Our target is the dimerisation domain of a plant O-methyltransferase from apple, and our binder is a 70-residue miniprotein.

The target: MGSTGEAQTTPTQVSDEETNLFAMQLVNAPFLPIVLKAALELDLLEIMAKAGLGTFVSPTDLASQLPTKNPDDPVMLDRMMHLLVSYSILTYSLSMLPDDNVERLYGLGPICKFLT

The starting design: SSPFARDLMMLLKMLFEGLSKVSKEEFLKVFDDFLAEFSKYEKDKEKIAQLKDRAEILAWLIDVKKAKNN

The two are predicted to dock like this:
Amino acid sequence: MGSTGEAQTTPTQVSDEETNLFAMQLVNAPFLPIVLKAALELDLLEIMAKAGLGTFVSPTDLASQLPTKNPDDPVMLDRMMHLLVSYSILTYSLSMLPDDNVERLYGLGPICKFLT
Amino acid sequence: SSPFARDLMMLLKMLFEGLSKVSKEEFLKVFDDFLAEFSKYEKDKEKIAQLKDRAEILAWLIDVKKAKNN
């Protein structure tokens, strides 16, 4: 006898909550492959590997390697790399800046041995 | 089909094609149309904000990739 804690829907219907969850999963599914492919094509993982295992690199330093020179590139790169942290592809450490601001520095996670 | 299903399918097609041959503006329009319909059903503002953050990252990457290919 399995658990009976699940909500009982009618035989012909799926709840709106289940449908919304599935739609969110479908929309989110391709984000990681697209972002990871871009990181590989931009050589970002290779740059981090050349800095050495166990080292961490700032978004500002990585942004200097981009073909664009937009002032927002370090912020956008930080957002992208933090997304990769959420999938355990990258790791990060915190570095304290002079005015109590905090900067994330990024390093390779364990799976990157297959990607570099 | 419903407006939600149409917008979802348009967005999914772009995403599964890896955003090849789309501009940042085309992607964001399709995404914004999808999000407008989806927000009628999804009320968790943190989930909506997360999805918007991811879309903004992808839009930025479209432009970075274009610059690399020039």

The structures and binding effects we will discuss are all computed, and none has been measured.

The binder has three helices. From the first two, Leu11, Leu12, Leu15 and Phe34 gather around the target's Val27. The third runs across the target's Phe31, Met80 and Pro67, presenting Arg54, Ile57, Leu58, Trp60, Leu61 and Val64, while its Asp53 and Glu56 pair with the target's Arg79. Each variant mutates the baseline, meaning the best binder so far.

## Positions 16 and 56

We begin with F16N/E56D. Phe16, in helix 1, only grazes the target's Pro30, and Glu56 has that salt bridge. With both mutations, the binder is predicted to bind much as before. Asn16 finds no steady partner, and Asp56 still reaches the target's Arg79. Presumably little is lost because the charge pair survives.

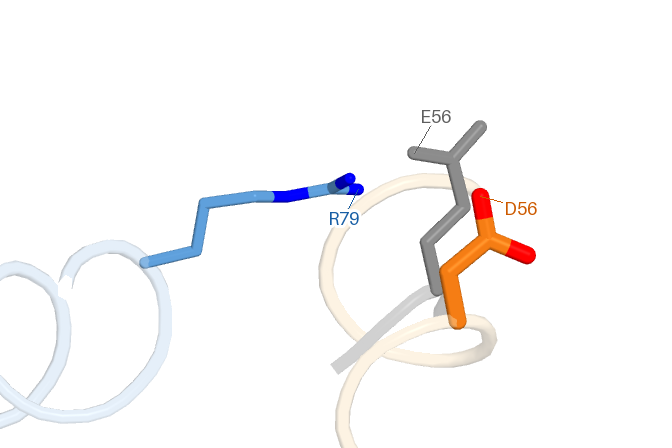
E56D beside the target's Arg79, with the old side chain gray, the new one orange and target residues blue. Here and below, any dashes link polar atoms that lie close in one sampled model; only those that persist from model to model count as bonds in the text.

## Position 60

Next comes W60N. Trp60 lies against the target's Leu66, Met76, Leu77 and Met80 and hydrogen-bonds to its Asp73. The modelled complex appears far less stable than the baseline. No reliable pose emerges, so we cannot inspect new contacts, but a small amide is unlikely to replace a broad ring among these greasy side chains.

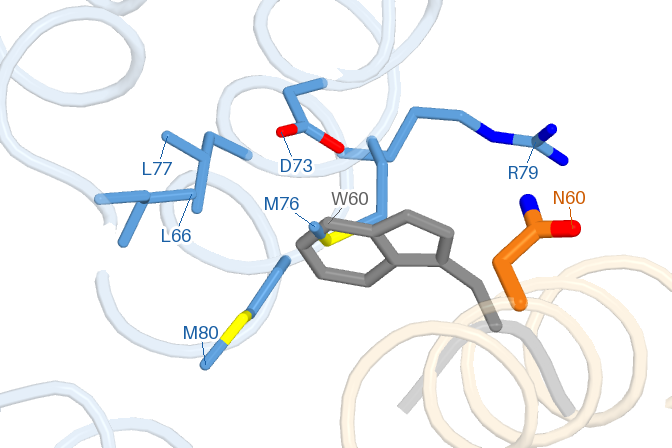
W60N with the target's Leu66, Asp73, Met76, Leu77 and Met80.

## Positions 56 and 60

E56Y/W60D changes both the partner of the target's Arg79 and that same tryptophan. The predicted effect is much weaker binding, again without a trustworthy pose. We cannot separate the mutations, although the previous variant suggests that losing the tryptophan could be enough.

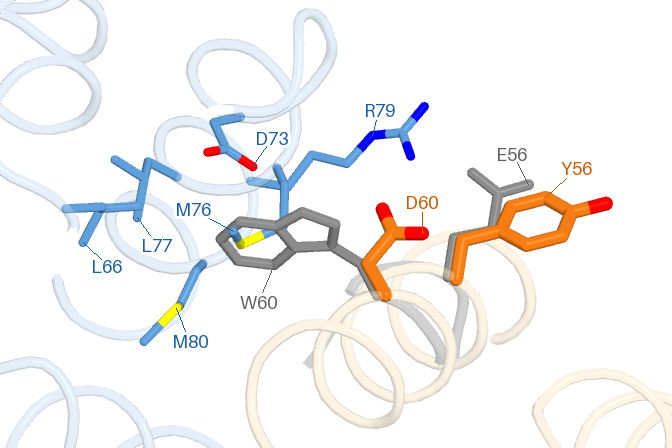
E56Y/W60D near the target's Asp73, Met76, Arg79 and Met80.

## Position 19

L19I alters a loop residue that rests on the target's Ile34. Swap it in, and the expected binding is much like the baseline's. Ile19 only brushes that residue, but the binder's Leu15 now packs there, which may compensate.

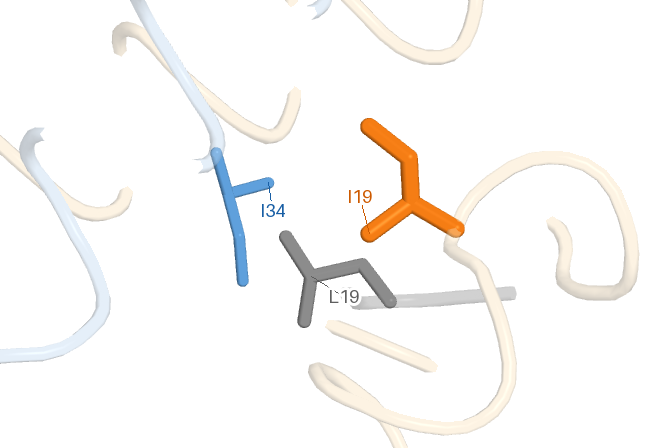
L19I next to the target's Ile34.

## Position 61

Back on helix 3, L61K replaces a leucine nestled against the target's Val35, Ala38 and Met80. The binder is predicted to bind far less avidly. Lys61 forms a salt bridge with the target's Glu41 and touches its Ala38 and Leu42, but leaves Val35 and Met80. An ion pair apparently cannot repay that lost hydrophobic packing.

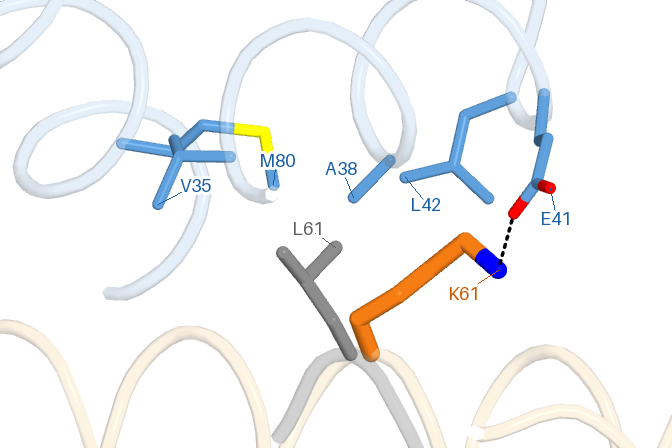
L61K among the target's Val35, Ala38, Glu41, Leu42 and Met80.

## Position 54

Now take R54K. Arg54 hydrogen-bonds to the target's Asn28 and Tyr87 and leans on its Phe31. The computed complex appears about as stable as the baseline. Lys54 keeps these interactions and also touches the target's Leu83, so either long, positive side chain seems able to do the job.

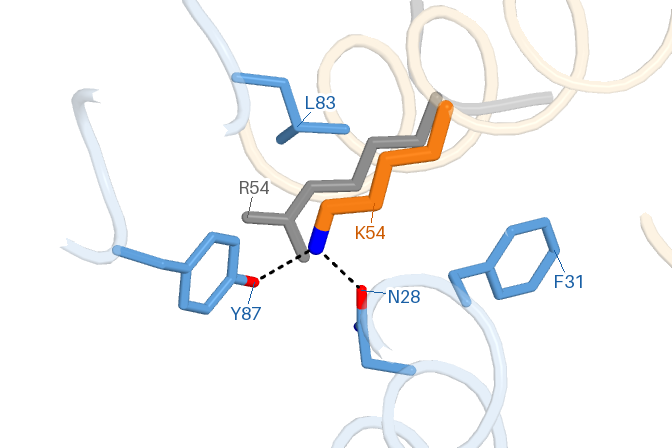
R54K with the target's Asn28, Phe31, Leu83 and Tyr87.

## Position 57

I57E changes an isoleucine that packs against the target's Arg79 and Met80. The expected effect is that binding gets much weaker. Glu57 gains a salt bridge to that arginine but loses the methionine. As at position 61, a charge seems a poor trade for nonpolar contact.

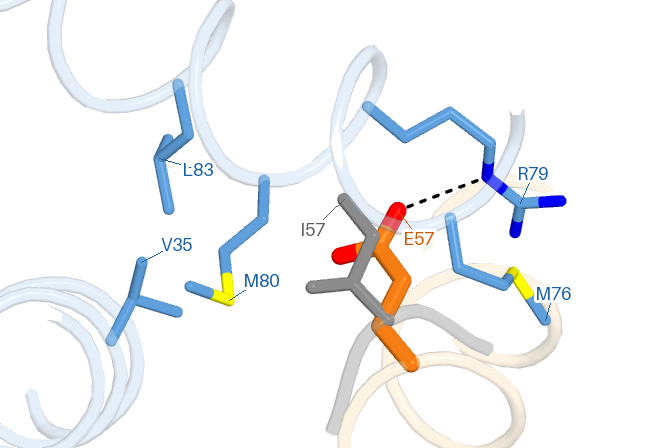
I57E by the target's Arg79 and Met80.

## Positions 56 and 67

In E56P/A67L, the old glutamate pairs with the target's Arg79, and the old alanine sits on its Pro67. We end up with a far weaker binder, by prediction. Pro56 loses the salt bridge, and Leu67 contacts the target's Thr68 instead. Proline may also disturb helix 3, but neither mutation is tested alone.

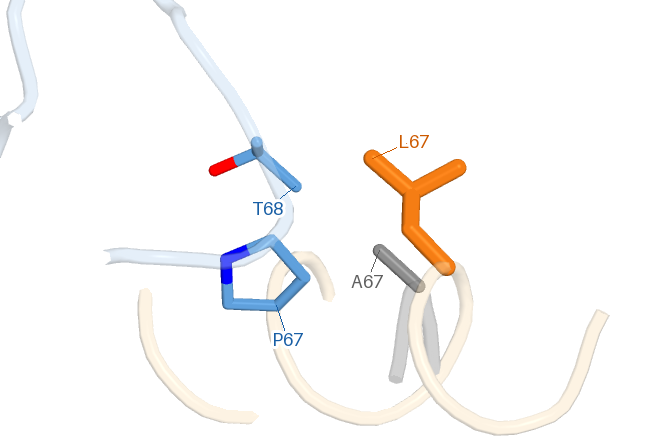
A67L beside the target's Pro67 and Thr68.

## Position 8

Over on helix 1, L8Y replaces a leucine that hardly reaches the target's Val27. With it, the binder is predicted to bind more avidly. Tyr8 hydrogen-bonds to the backbone of the target's Leu26, so its length and hydroxyl probably put an underused position to work. This becomes our baseline.

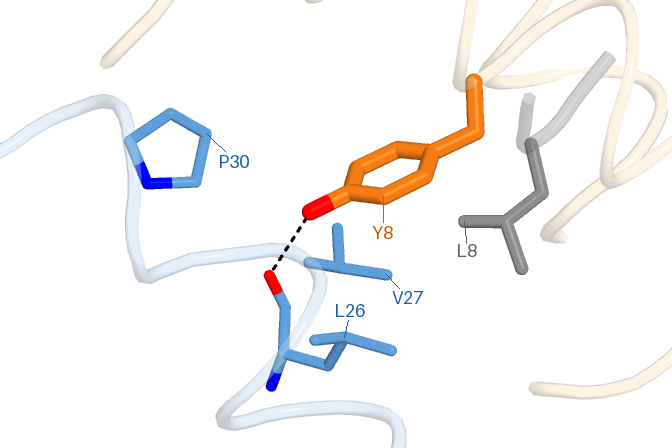
L8Y near the target's Leu26, Val27 and Pro30.

## Position 64

V64T concerns a helix 3 valine touching the target's Leu42 and Pro67. The modelled complex appears less stable than the baseline. Thr64 keeps the leucine contact and loses the proline. The shape is similar, so trading a methyl for a hydroxyl in nonpolar surroundings is the likely cost.

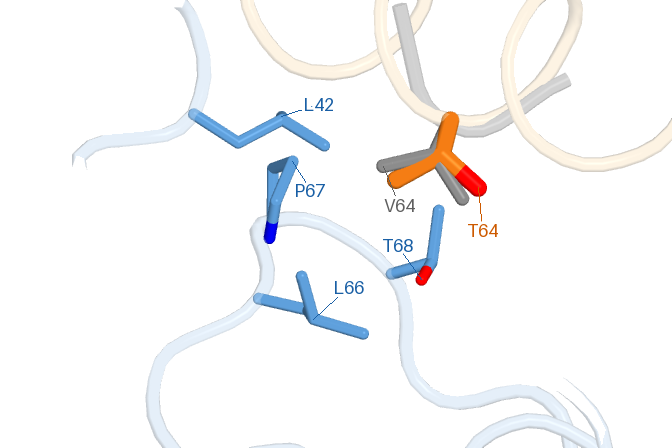
V64T with the target's Leu42 and Pro67.

## Position 64 again

V64Y puts a ring in place of that valine, between the same target residues. The predicted effect is much weaker binding. Tyr64 touches the target's Leu42, Leu66 and Thr68 and hydrogen-bonds to the Thr68 backbone. Yet it too loses Pro67, while the binder's Trp60 and Leu61 each give up some packing. The ring probably crowds its neighbours.

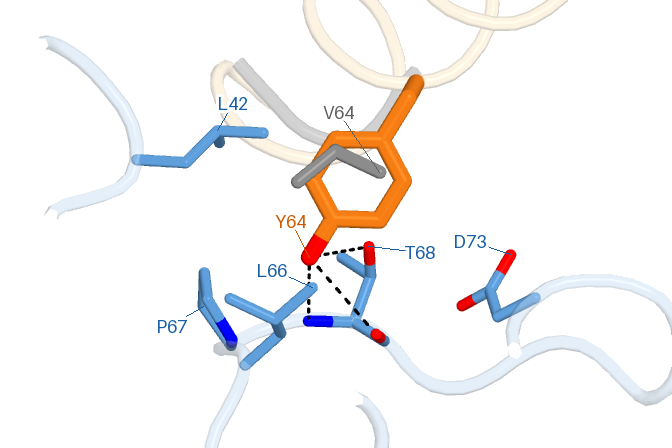
V64Y among the target's Leu42, Leu66, Pro67 and Thr68.

## Positions 8 and 61

Y8T/L61Y replaces the tyrosine bonded to the target's Leu26 and the leucine on its Val35, Ala38 and Met80. Swap these in, and the expected result is a weaker binder. Thr8 touches the target's Ala23 and Val27 but lacks the hydrogen bond. Tyr61 bonds to the target's Glu41 and, like lysine, abandons Val35 and Met80. Either loss could contribute.

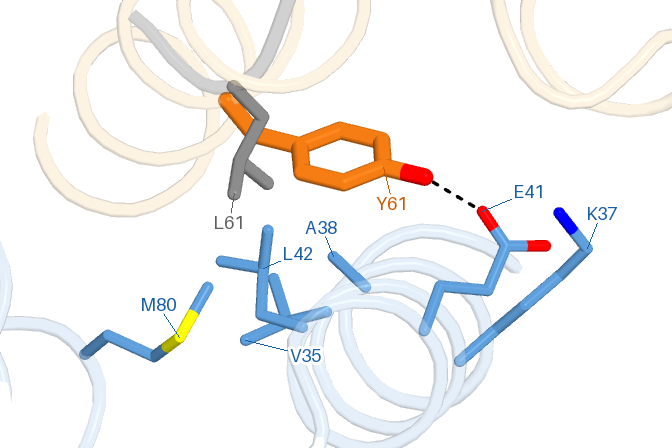
L61Y with the target's Val35, Ala38, Glu41, Leu42 and Met80.

## Positions 4 and 65

Consider F4Y/K65M. Phe4, in helix 1, skims the target's Val27. Lys65, in helix 3, pairs with the target's Glu41 but sits near its positively charged Lys37. With this pair, the binder is expected to bind more avidly. Tyr4 remains in light contact, while Met65 packs on the target's Glu41 and Leu42. Less repulsion and more packing would explain the gain, though we cannot divide the credit. We carry both mutations forward.

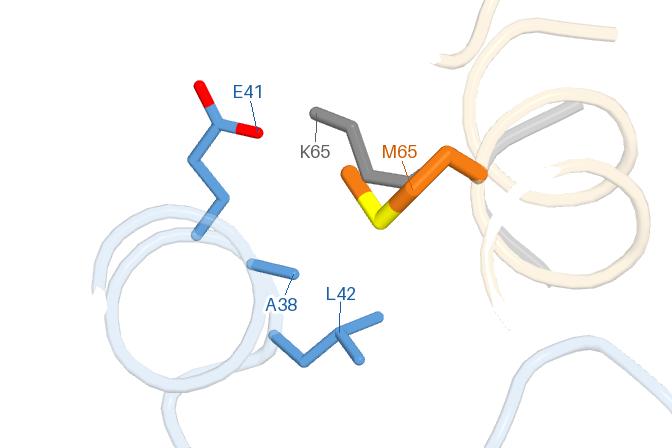
K65M beside the target's Ala38, Glu41 and Leu42.

## Positions 8 and 54

Y8L/R54N takes the tyrosine off the target's Leu26 and the arginine off its Asn28, Phe31, Leu83 and Tyr87. The computed complex appears less stable than the baseline. Leu8 touches the target's Val27, without a hydrogen bond. Asn54 keeps the target's Asn28 and Phe31 but loses Leu83 and Tyr87. Shorter reach may matter at both positions, though undoing L8Y could suffice.

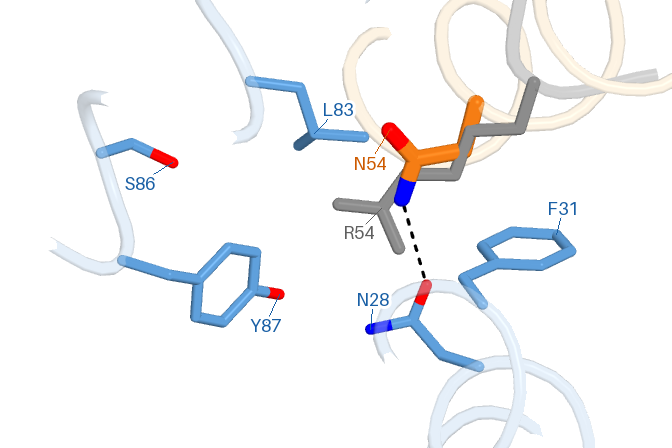
R54N with the target's Asn28, Phe31, Leu83 and Tyr87.

## Position 8 again

Y8H changes only the tyrosine that packs on and hydrogen-bonds to the target's Leu26. The predicted effect is that binding gets weaker. His8 packs on the target's Leu26 and Val27 but makes no backbone bond, suggesting that a smaller ring cannot match tyrosine's reach.

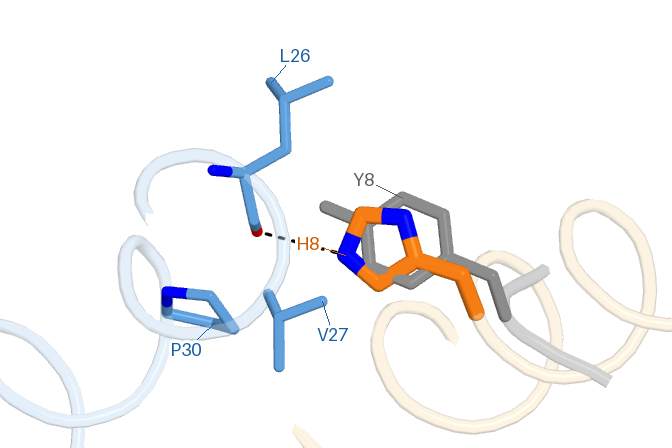
Y8H near the target's Leu26, Val27 and Pro30.

## Positions 7 and 47

In D7Y/K47I, the old aspartate on helix 1 has no lasting target contact, and the lysine on helix 3 lies against the target's Met24. We end up with a stronger binder, by prediction, and keep both mutations. Tyr7 packs on the target's Val27 and Asn28 and hydrogen-bonds to the latter, while Ile47 only grazes its Leu21 and Met24. Helix 1 also resettles: Tyr4 bonds to the target's Asn20, and Tyr8 exchanges its backbone bond for packing on the target's Pro30. Tyr7 is a plausible contributor, but its effect is not isolated.

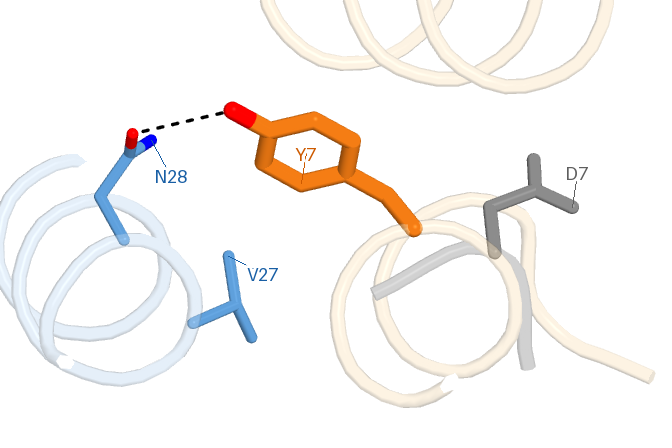
D7Y by the target's Val27 and Asn28, with the old binder laid onto the new pose.

## What this target wants

The best design overall carries F4Y/D7Y/L8Y/K47I/K65M. It has a confidently modelled interface and is predicted to bind far better than the start.

Its sequence: SSPYARYYMMLLKMLFEGLSKVSKEEFLKVFDDFLAEFSKYEKDKEIIAQLKDRAEILAWLIDVMKAKNN

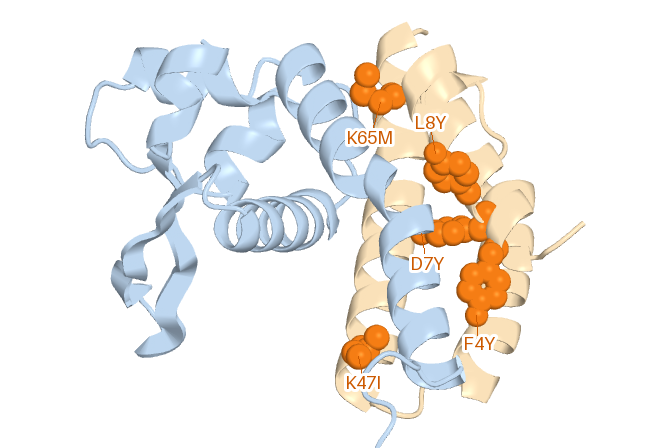
The final complex, with the target pale blue, the binder pale orange and side chains that differ from the start as orange spheres.

The predictions favor a hydrophobic face on the binder's helix 3: Trp60 against the target's Leu66, Met76, Leu77 and Met80, Ile57 and Leu61 also on Met80, and a compact Val64 by its Leu42 and Pro67. They disfavor small polar replacements at 60, polarity or bulk at 64, and charges at 57 or 61, even ones that form salt bridges.

Around that core, they favor a long, positive side chain at binder position 54, reaching the target's Tyr87, and accept either acid at 56, facing its Arg79. Proline at 56 is suspect. Methionine appears suitable at 65, while positions 16 and 19 tolerate the changes tried.

On helix 1, they favor tyrosines along the target's stretch from Asn20 to Pro30, where one side chain can both pack and hydrogen-bond. The evidence is clearest for Tyr8, since Tyr4 and Tyr7, like Met65, arrive only in paired mutations.